# Fitting a minibinder to CwlJ

A tyrosine on a loop of the bacterial cell wall hydrolase CwlJ sits at the heart of this site, where two helices and the tail of a 71-residue minibinder converge.

Target: MYRGEKMSRIAYNQREVDLLARLIRAEAVGEGDEGMLLVGNVVVNRVAAQCDVFRDVTSITEAIYQKNAFAGVESPLFQGPANTKEKELAQKTIEYYRRSPATYALWFKNPGTNVVCPEKFYGYLAGRFKSHCFYDPGEELRCDF

Starting binder: QNYDAFYILALKQVDFAIEEYAKNNPALRKTLKKFKKDLKKKVKAQGGKFSKKEFDDFLDKLKAAGVKVSA

Modelled complex:
Amino acid sequence: MYRGEKMSRIAYNQREVDLLARLIRAEAVGEGDEGMLLVGNVVVNRVAAQCDVFRDVTSITEAIYQKNAFAGVESPLFQGPANTKEKELAQKTIEYYRRSPATYALWFKNPGTNVVCPEKFYGYLAGRFKSHCFYDPGEELRCDF
Amino acid sequence: QNYDAFYILALKQVDFAIEEYAKNNPALRKTLKKFKKDLKKKVKAQGGKFSKKEFDDFLDKLKAAGVKVSA
Repeated sequence: MYRGEKMSRIAYNQREVDLLARLIRAEAVGEGDEGMLLVGNVVVNRVAAQCDVFRDVTSITEAIYQKNAFAGVESPLFQGPANTKEKELAQKTIEYYRRSPATYALWFKNPGTNVVCPEKFYGYLAGRFKSHCFYDPGEELRCDF
Repeated sequence: QNYDAFYILALKQVDFAIEEYAKNNPALRKTLKKFKKDLKKKVKAQGGKFSKKEFDDFLDKLKAAGVKVSA
């Protein structure tokens, strides 16, 4: 019985819960549930971000389909509706899941097996979870979220 | 001082490619350094402006040279 207009970090609909679930499956099913949650954290961060590079990204749909954003949209694992568990993970990321190393991350990268995370990419290395390196924006991008 | 954020990202992407993908590829390294030089010259001539479309075109140019890119 909480009164907030939102029980979530961002606006969404049920089709977008499915869409996000499919994306985190495509990007991170091999990383387990927490790996999928961390990728979802990045997607949600991009929607919530108040910075120029994501100013036109105002929905989960727009974030996922932005050109070159997520290779997962081209994966066979993106096809077909999400199952119940996958939707639950997506729902958590929309509502409240926000954890290191993805707390402020706007990018992640899989550098390859046994490759140390580069210290820089678009942003600065926040940390690693299994195969994914997560990157926070530098102050020069003036992001607030 | 007033460089577009997409220019900043383009510089970061090409620098990443130079350091990580072209480390042991002198020909690619030379090509990427030229792309970076041309990018800087273009943006300077445009007063620091660089659009999303220009950024996407730059990433396409990197891809055509064999660089793995992401946004």

That tyrosine is the target's Tyr122. Nothing here is measured: every structure and effect comes from computational prediction. Mutations are always in the binder, and each design is built on, and compared with, the best design so far.

## Gln13Thr and Ala71Arg

Gln13, in helix 1, hydrogen-bonds to the target's Tyr122. The binder's terminal Ala71 bonds through its backbone to target Arg46, Asn68 and Trp107. What is the predicted verdict on these mutations: tighter, looser or the same binding?

Looser. Arg71 keeps the backbone bonds, but Thr13 only rests against Tyr122, perhaps too short to make the hydrogen bond.

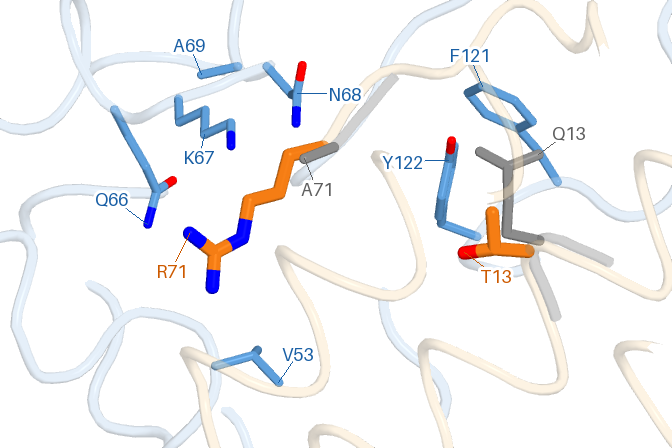
Gln13Thr and Ala71Arg near target Asn68 and Tyr122, with old side chains gray, new ones orange and target residues blue. These views use one predicted model apiece and draw its polar contacts as dashes; the text follows the consensus of the predictions, so the two can differ.

## Phe6Asn and Glu20Tyr

In helix 1, Phe6 lies against target Val53, and Glu20 against target Pro118. Assume both are replaced. Is binding predicted to drop?

Yes. Tyr20 still meets Pro118, but Asn6 has no lasting contact. A small polar amide is probably poor cover for a hydrophobic valine.

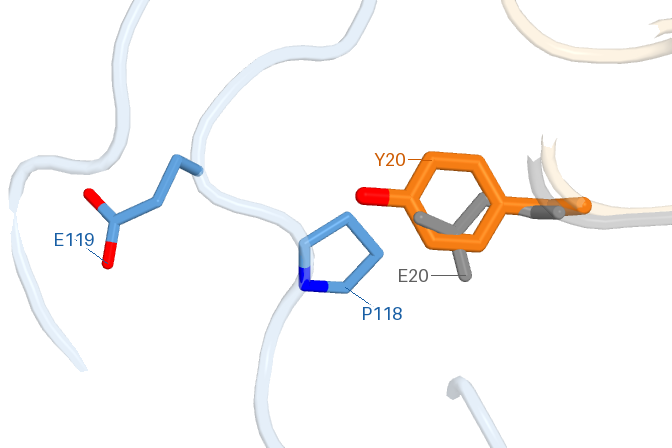
Glu20Tyr beside target Pro118 and Glu119.

## Leu9Trp and Asp56Glu

Leu9 nestles between target Val53 and Tyr122, while Asp56, in helix 3, touches target Lys67. With these mutations, would the modelled complex be more or less stable?

Much less stable, with no reliable placement of the binder. Tryptophan may overfill the leucine's space, though its effect cannot be separated from that of Glu56.

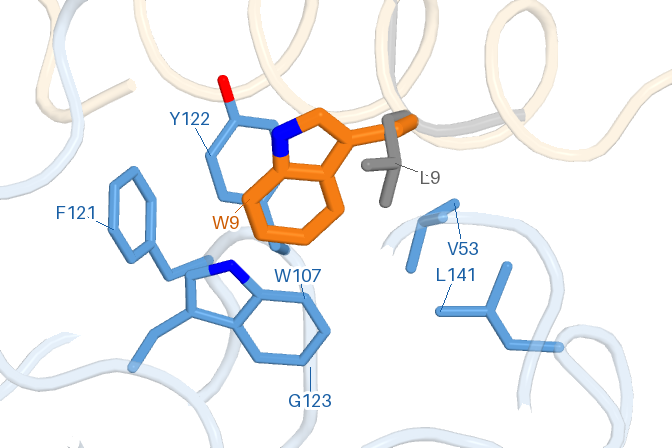
Leu9Trp laid onto the earlier pose, among target Val53, Trp107, Tyr122 and Leu141.

## Phe16Trp and Asp60Tyr

Phe16 sits against target Lys109, Pro118 and Phe121, and Asp60 forms a salt bridge with target Lys67. Does this design become less sticky in the prediction?

Yes, less sticky. Trp16 loses Pro118, and the binder's Tyr21 loses its hydrogen bond to Lys109. Uncharged Tyr60 gives up the salt bridge and gains nothing, a plausible cost.

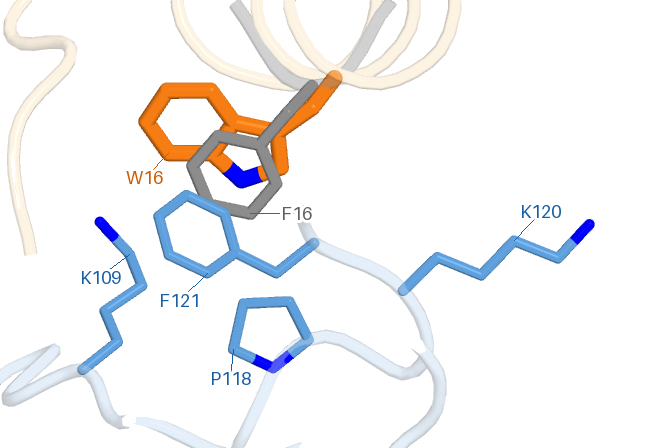
Phe16Trp beside target Lys109, Pro118 and Phe121.

## Phe16Trp and Leu59Lys

The same Phe16 mutation now comes with one at Leu59, which only grazes target Asn68 and Tyr122. Would the pair make predicted binding worse or better?

Neither, to any clear degree. Trp16 again loses Pro118, while Lys59 hydrogen-bonds to Tyr122. Either tryptophan is tolerated, pointing to Asp60Tyr as the previous design's problem, or the new bond offsets its cost.

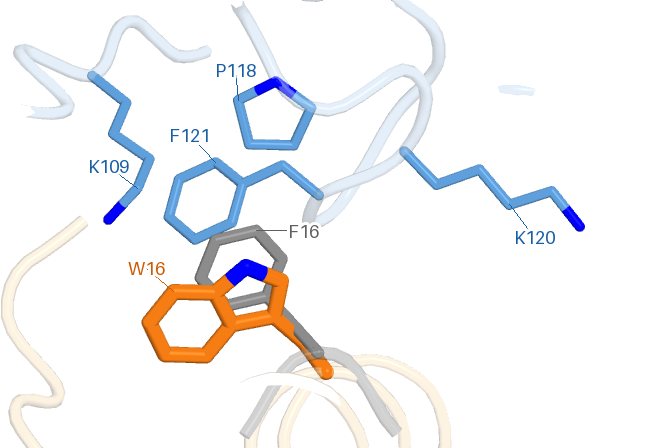
Phe16Trp with target Lys109, Pro118, Lys120 and Phe121.

## Ile8Leu and Leu9Ile

Ile8 touches target Glu140 and Leu141, and Leu9 touches target Val53 and Tyr122. Is a design that swaps these isomers predicted to outperform the best design so far?

No, it underperforms. Leu8 lets go of Glu140, and Ile9 trades Tyr122 for target Trp107 and Leu141. Branching seems to matter here even when size and hydrophobicity stay constant.

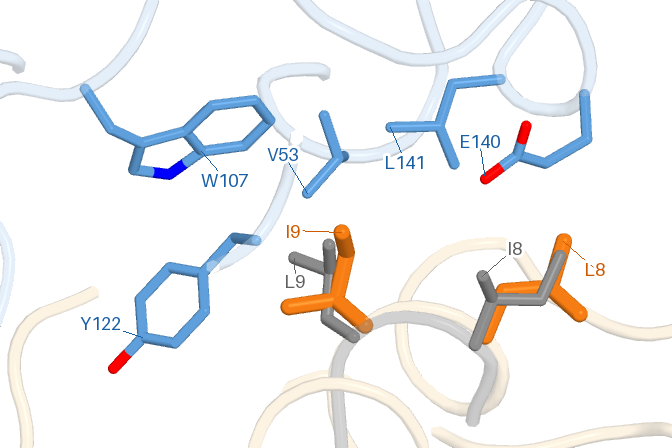
Ile8Leu and Leu9Ile among target Val53, Tyr122, Glu140 and Leu141.

## Lys52Tyr and Ser70Glu

Lys52, in helix 3, leans on target Gln66. Ser70, in the tail, makes a backbone hydrogen bond to target Tyr122. Should we expect tighter, looser or unchanged binding?

Looser is the prediction. Glu70 keeps that bond and adds a salt bridge to target Lys109, but the binder's Tyr21 loses its bond to the same lysine, and Tyr52 hardly reaches the target. The new bridge may merely replace an existing interaction.

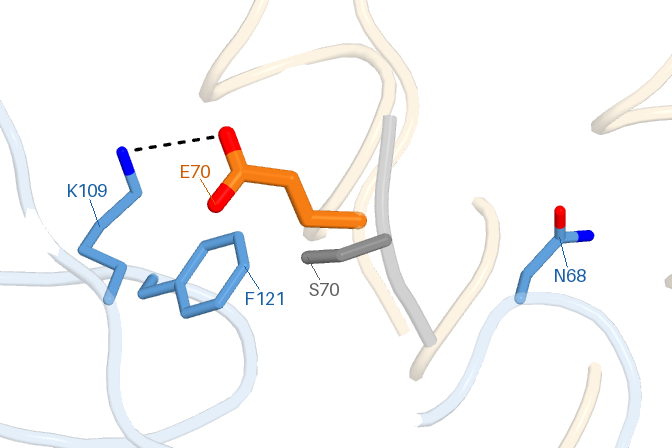
Ser70Glu near target Asn68, Lys109 and Phe121.

## Ile8Arg and Phe16Val

Ile8 covers target Glu140 and Leu141, and Phe16 spans target Lys109, Pro118 and Phe121. Suppose both mutations go in. Does predicted binding fall?

Yes, sharply, and no dependable pose emerges. Valine probably cannot fill the ring's place, and arginine may suit Leu141 poorly.

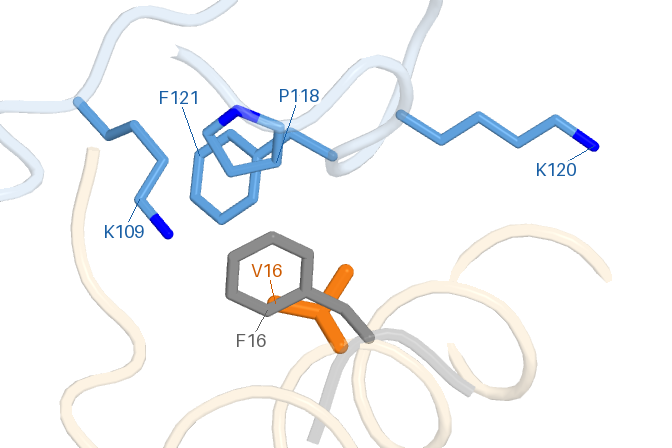
Phe16Val beside target Lys109, Pro118 and Phe121.

## Lys12Asn and Gln13Arg

Both original residues touch target Tyr122. Gln13 hydrogen-bonds to it, and Lys12 also forms a salt bridge with target Glu140. Would the mutated complex be computed as more or less stable?

Far more stable, making this the best design so far. Asn12 hydrogen-bonds to the target's Tyr122 backbone and to Tyr124. Arg13 lies along target Phe121 and Tyr122 and bonds backbone to backbone with Phe121, while the binder's Asp15 pairs with target Lys120. A closer fit to this loop apparently outweighs the lost bridge and Arg13's nearness to the positive target Lys109. Neither mutation can claim sole credit.

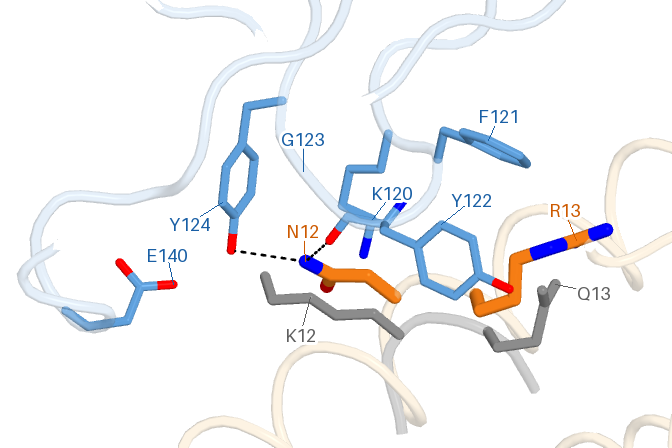
Lys12Asn and Gln13Arg beside target Phe121, Tyr122, Tyr124 and Glu140.

## Phe16Leu and Leu59Tyr

With Asn12 and Arg13 carried forward, Phe16 touches target Lys109, Pro118, Lys120 and Phe121, and Leu59 touches target Asn68 and Tyr122. Is this variant predicted to be less sticky?

Yes. Leu16 misses Lys120, Tyr59 misses Tyr122, and the binder's bonds to target Tyr124 and the Phe121 backbone disappear. Both replacements seem to fit the loop less snugly.

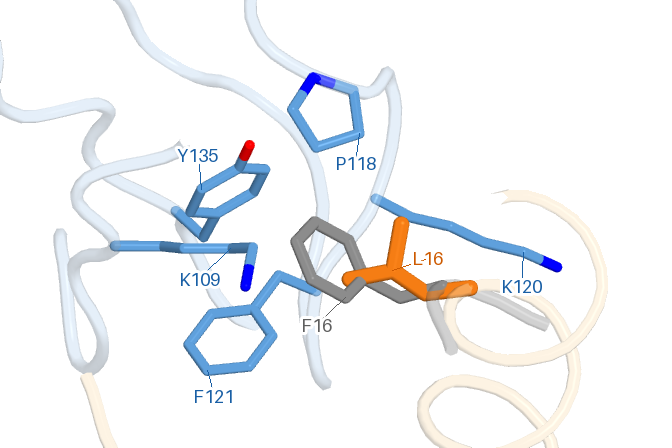
Phe16Leu among target Lys109, Pro118, Lys120 and Phe121.

## Ala5Trp and Ser70Met

Ala5 just brushes target Val53 and Leu141, while Ser70 now rests on the target's Phe70 and Ala71. Would these larger side chains make modelled binding worse or better?

Much worse. Trp5 packs against target Asp52, Val53 and Leu141, and Met70 adds target Asn68. However, the binder's Leu9 loses Leu141, and its Ala71 loses backbone bonds to target Arg46 and Phe108. The added bulk may displace more useful contacts.

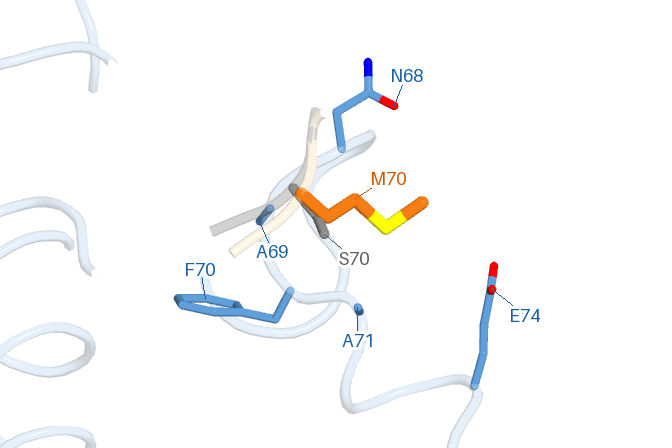
Ser70Met beside the target's Asn68, Phe70 and Ala71.

## Glu20Tyr and Lys63Phe

Glu20 now only skims target Lys109, and Lys63, in helix 3, hydrogen-bonds to target Asn68. Is this design predicted to beat the best design so far?

No, it falls short. Tyr20 reaches target Val115 and Pro118, and Phe63 touches Asn68 without a hydrogen bond. The binder's Val69 also loses a backbone bond to target Tyr122. Both designs containing Tyr20 fare worse, but it is never tested alone.

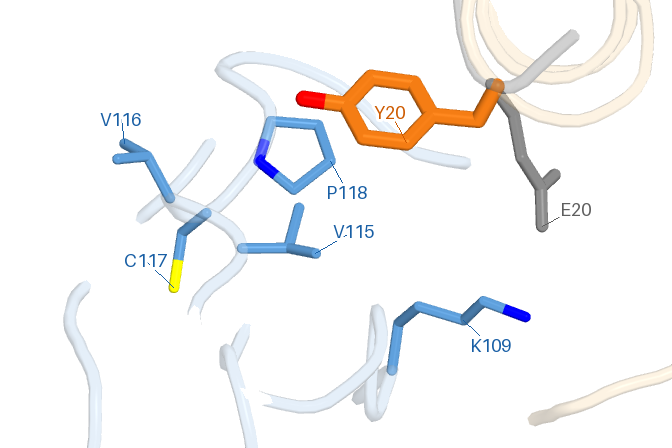
Glu20Tyr near target Lys109, Val115 and Pro118.

## Asp15Phe and Phe16Ala

Asp15 forms a salt bridge with target Lys120, and Phe16 fills the neighbouring patch around target Pro118 and Phe121. What is the computed verdict: tighter, looser or the same?

Far looser, without a trustworthy pose. A ring at position 15 probably cannot make up for both the lost charge pair and the gap left by alanine.

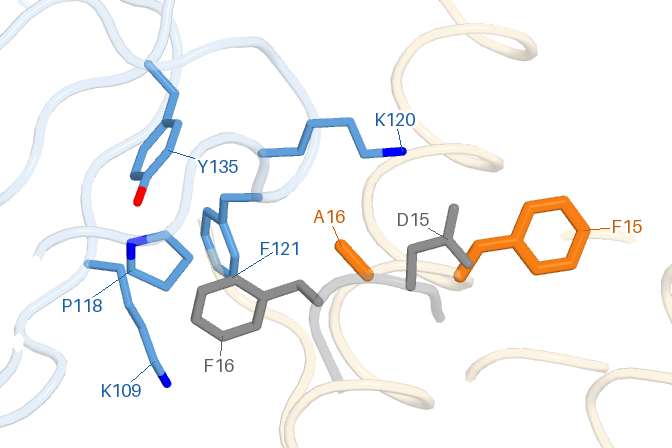
Asp15Phe and Phe16Ala laid onto the earlier pose, near target Pro118, Lys120 and Phe121.

## Phe16Arg and Lys63Leu

Phe16 is flanked by target Lys109 and Lys120, and Lys63 hydrogen-bonds to target Asn68. Assume these two mutations are made. Is binding expected to drop?

Yes, the predicted drop is large. Arg16 keeps only target Phe121, and Leu63 makes no stable contact. A positive charge between two lysines is likely unwelcome.

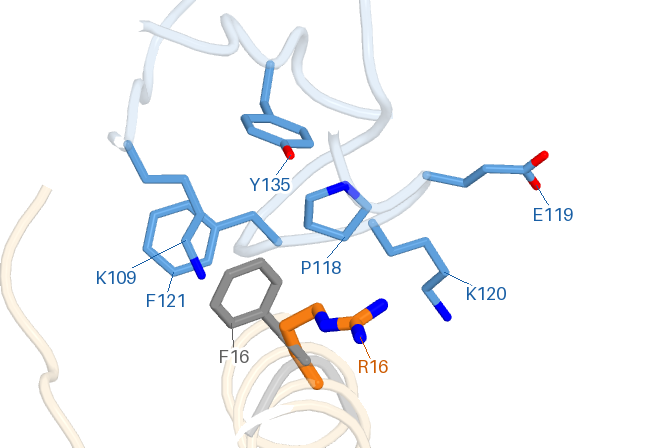
Phe16Arg among target Lys109, Lys120 and Phe121.

## Asp60Glu and Lys63Tyr

In helix 3, Asp60 pairs with target Lys67, and Lys63 bonds to target Asn68. Would these mutations leave the modelled complex more or less stable?

More stable, so this becomes the best design so far. Glu60 keeps the salt bridge, packs along Lys67 and hydrogen-bonds to Asn68, against which Tyr63 rests. Glutamate's extra carbon may let it serve both target residues, though the mutations are not tested separately. The binder's bonds to target Tyr124 and the Phe121 backbone vanish, so they appear dispensable.

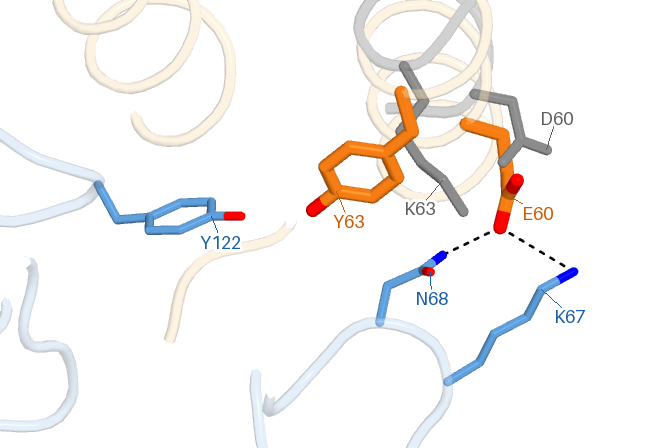
Asp60Glu and Lys63Tyr beside target Lys67, Asn68 and Tyr122.

## Ala5Ser and Lys33Glu

With Glu60 and Tyr63 retained, Ala5 sits against target Glu140 and Leu141. Lys33, in helix 2, has no regular target contact. Does the binder become less sticky in the model?

Yes, much less. Ser5 keeps only Leu141, and Glu33 stays off the interface. Elsewhere, the binder's Tyr63 loses target Asn68 and its Ser70 loses a bond to target Lys109. A hydroxyl may suit this spot poorly, but the contacts do not readily explain so large a loss.

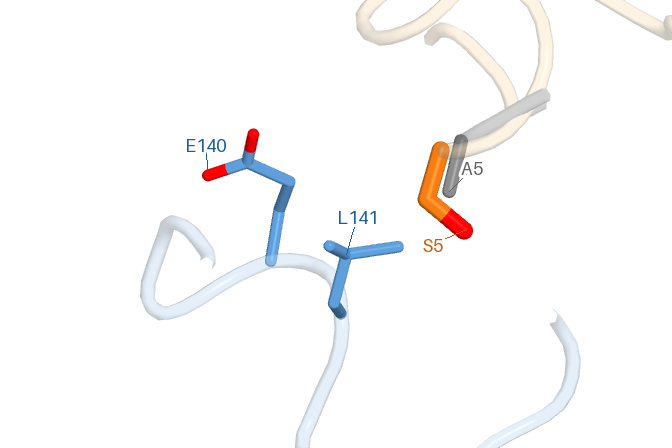
Ala5Ser beside target Glu140 and Leu141.

## What CwlJ wants from a binder

The best design overall carries Lys12Asn, Gln13Arg, Asp60Glu and Lys63Tyr. It is predicted to bind far better than the starting binder, with a confidently modelled interface.

Final binder: QNYDAFYILALNRVDFAIEEYAKNNPALRKTLKKFKKDLKKKVKAQGGKFSKKEFDDFLEKLYAAGVKVSA

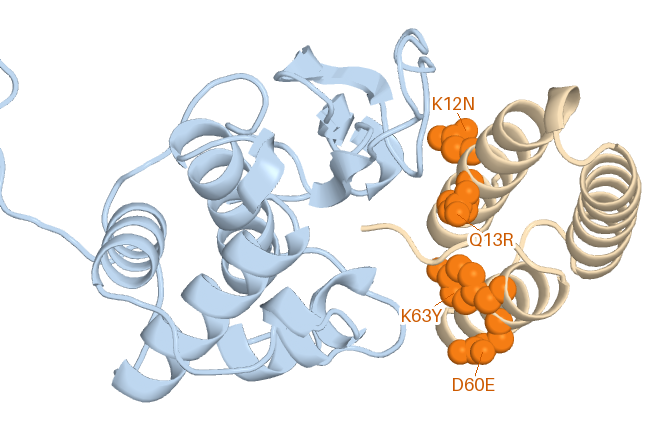
The final complex, with the target pale blue, the binder pale orange and side chains that differ from the start as orange spheres.

The predictions favor surrounding target Tyr122 with the binder's Leu9, Asn12, Arg13, Phe55 and Leu59, with Asn12 bonding to its backbone. They favor a large aromatic at binder position 16, against target Lys109, Pro118 and Phe121. Phenylalanine serves well and tryptophan may be tolerated, whereas designs with smaller or positive residues there all fare worse.

Around target Val53, Glu140 and Leu141, the preference is for well-fitted nonpolar side chains: the binder's Ala5, Phe6, Ile8 and Leu9. At target Lys67 and Asn68, it is for a long acidic residue at binder position 60, paired with Tyr63. The tail does best as it began, with Ser70 bonding to target Lys109 and the terminal backbone to target Arg46.

Since every mutation comes with a partner, the warnings are inferences. The predictions discourage extra bulk at binder positions 5, 9 and 70, polar replacements at 5, 6 and 8, and new contacts gained at the expense of those already holding the binder in place.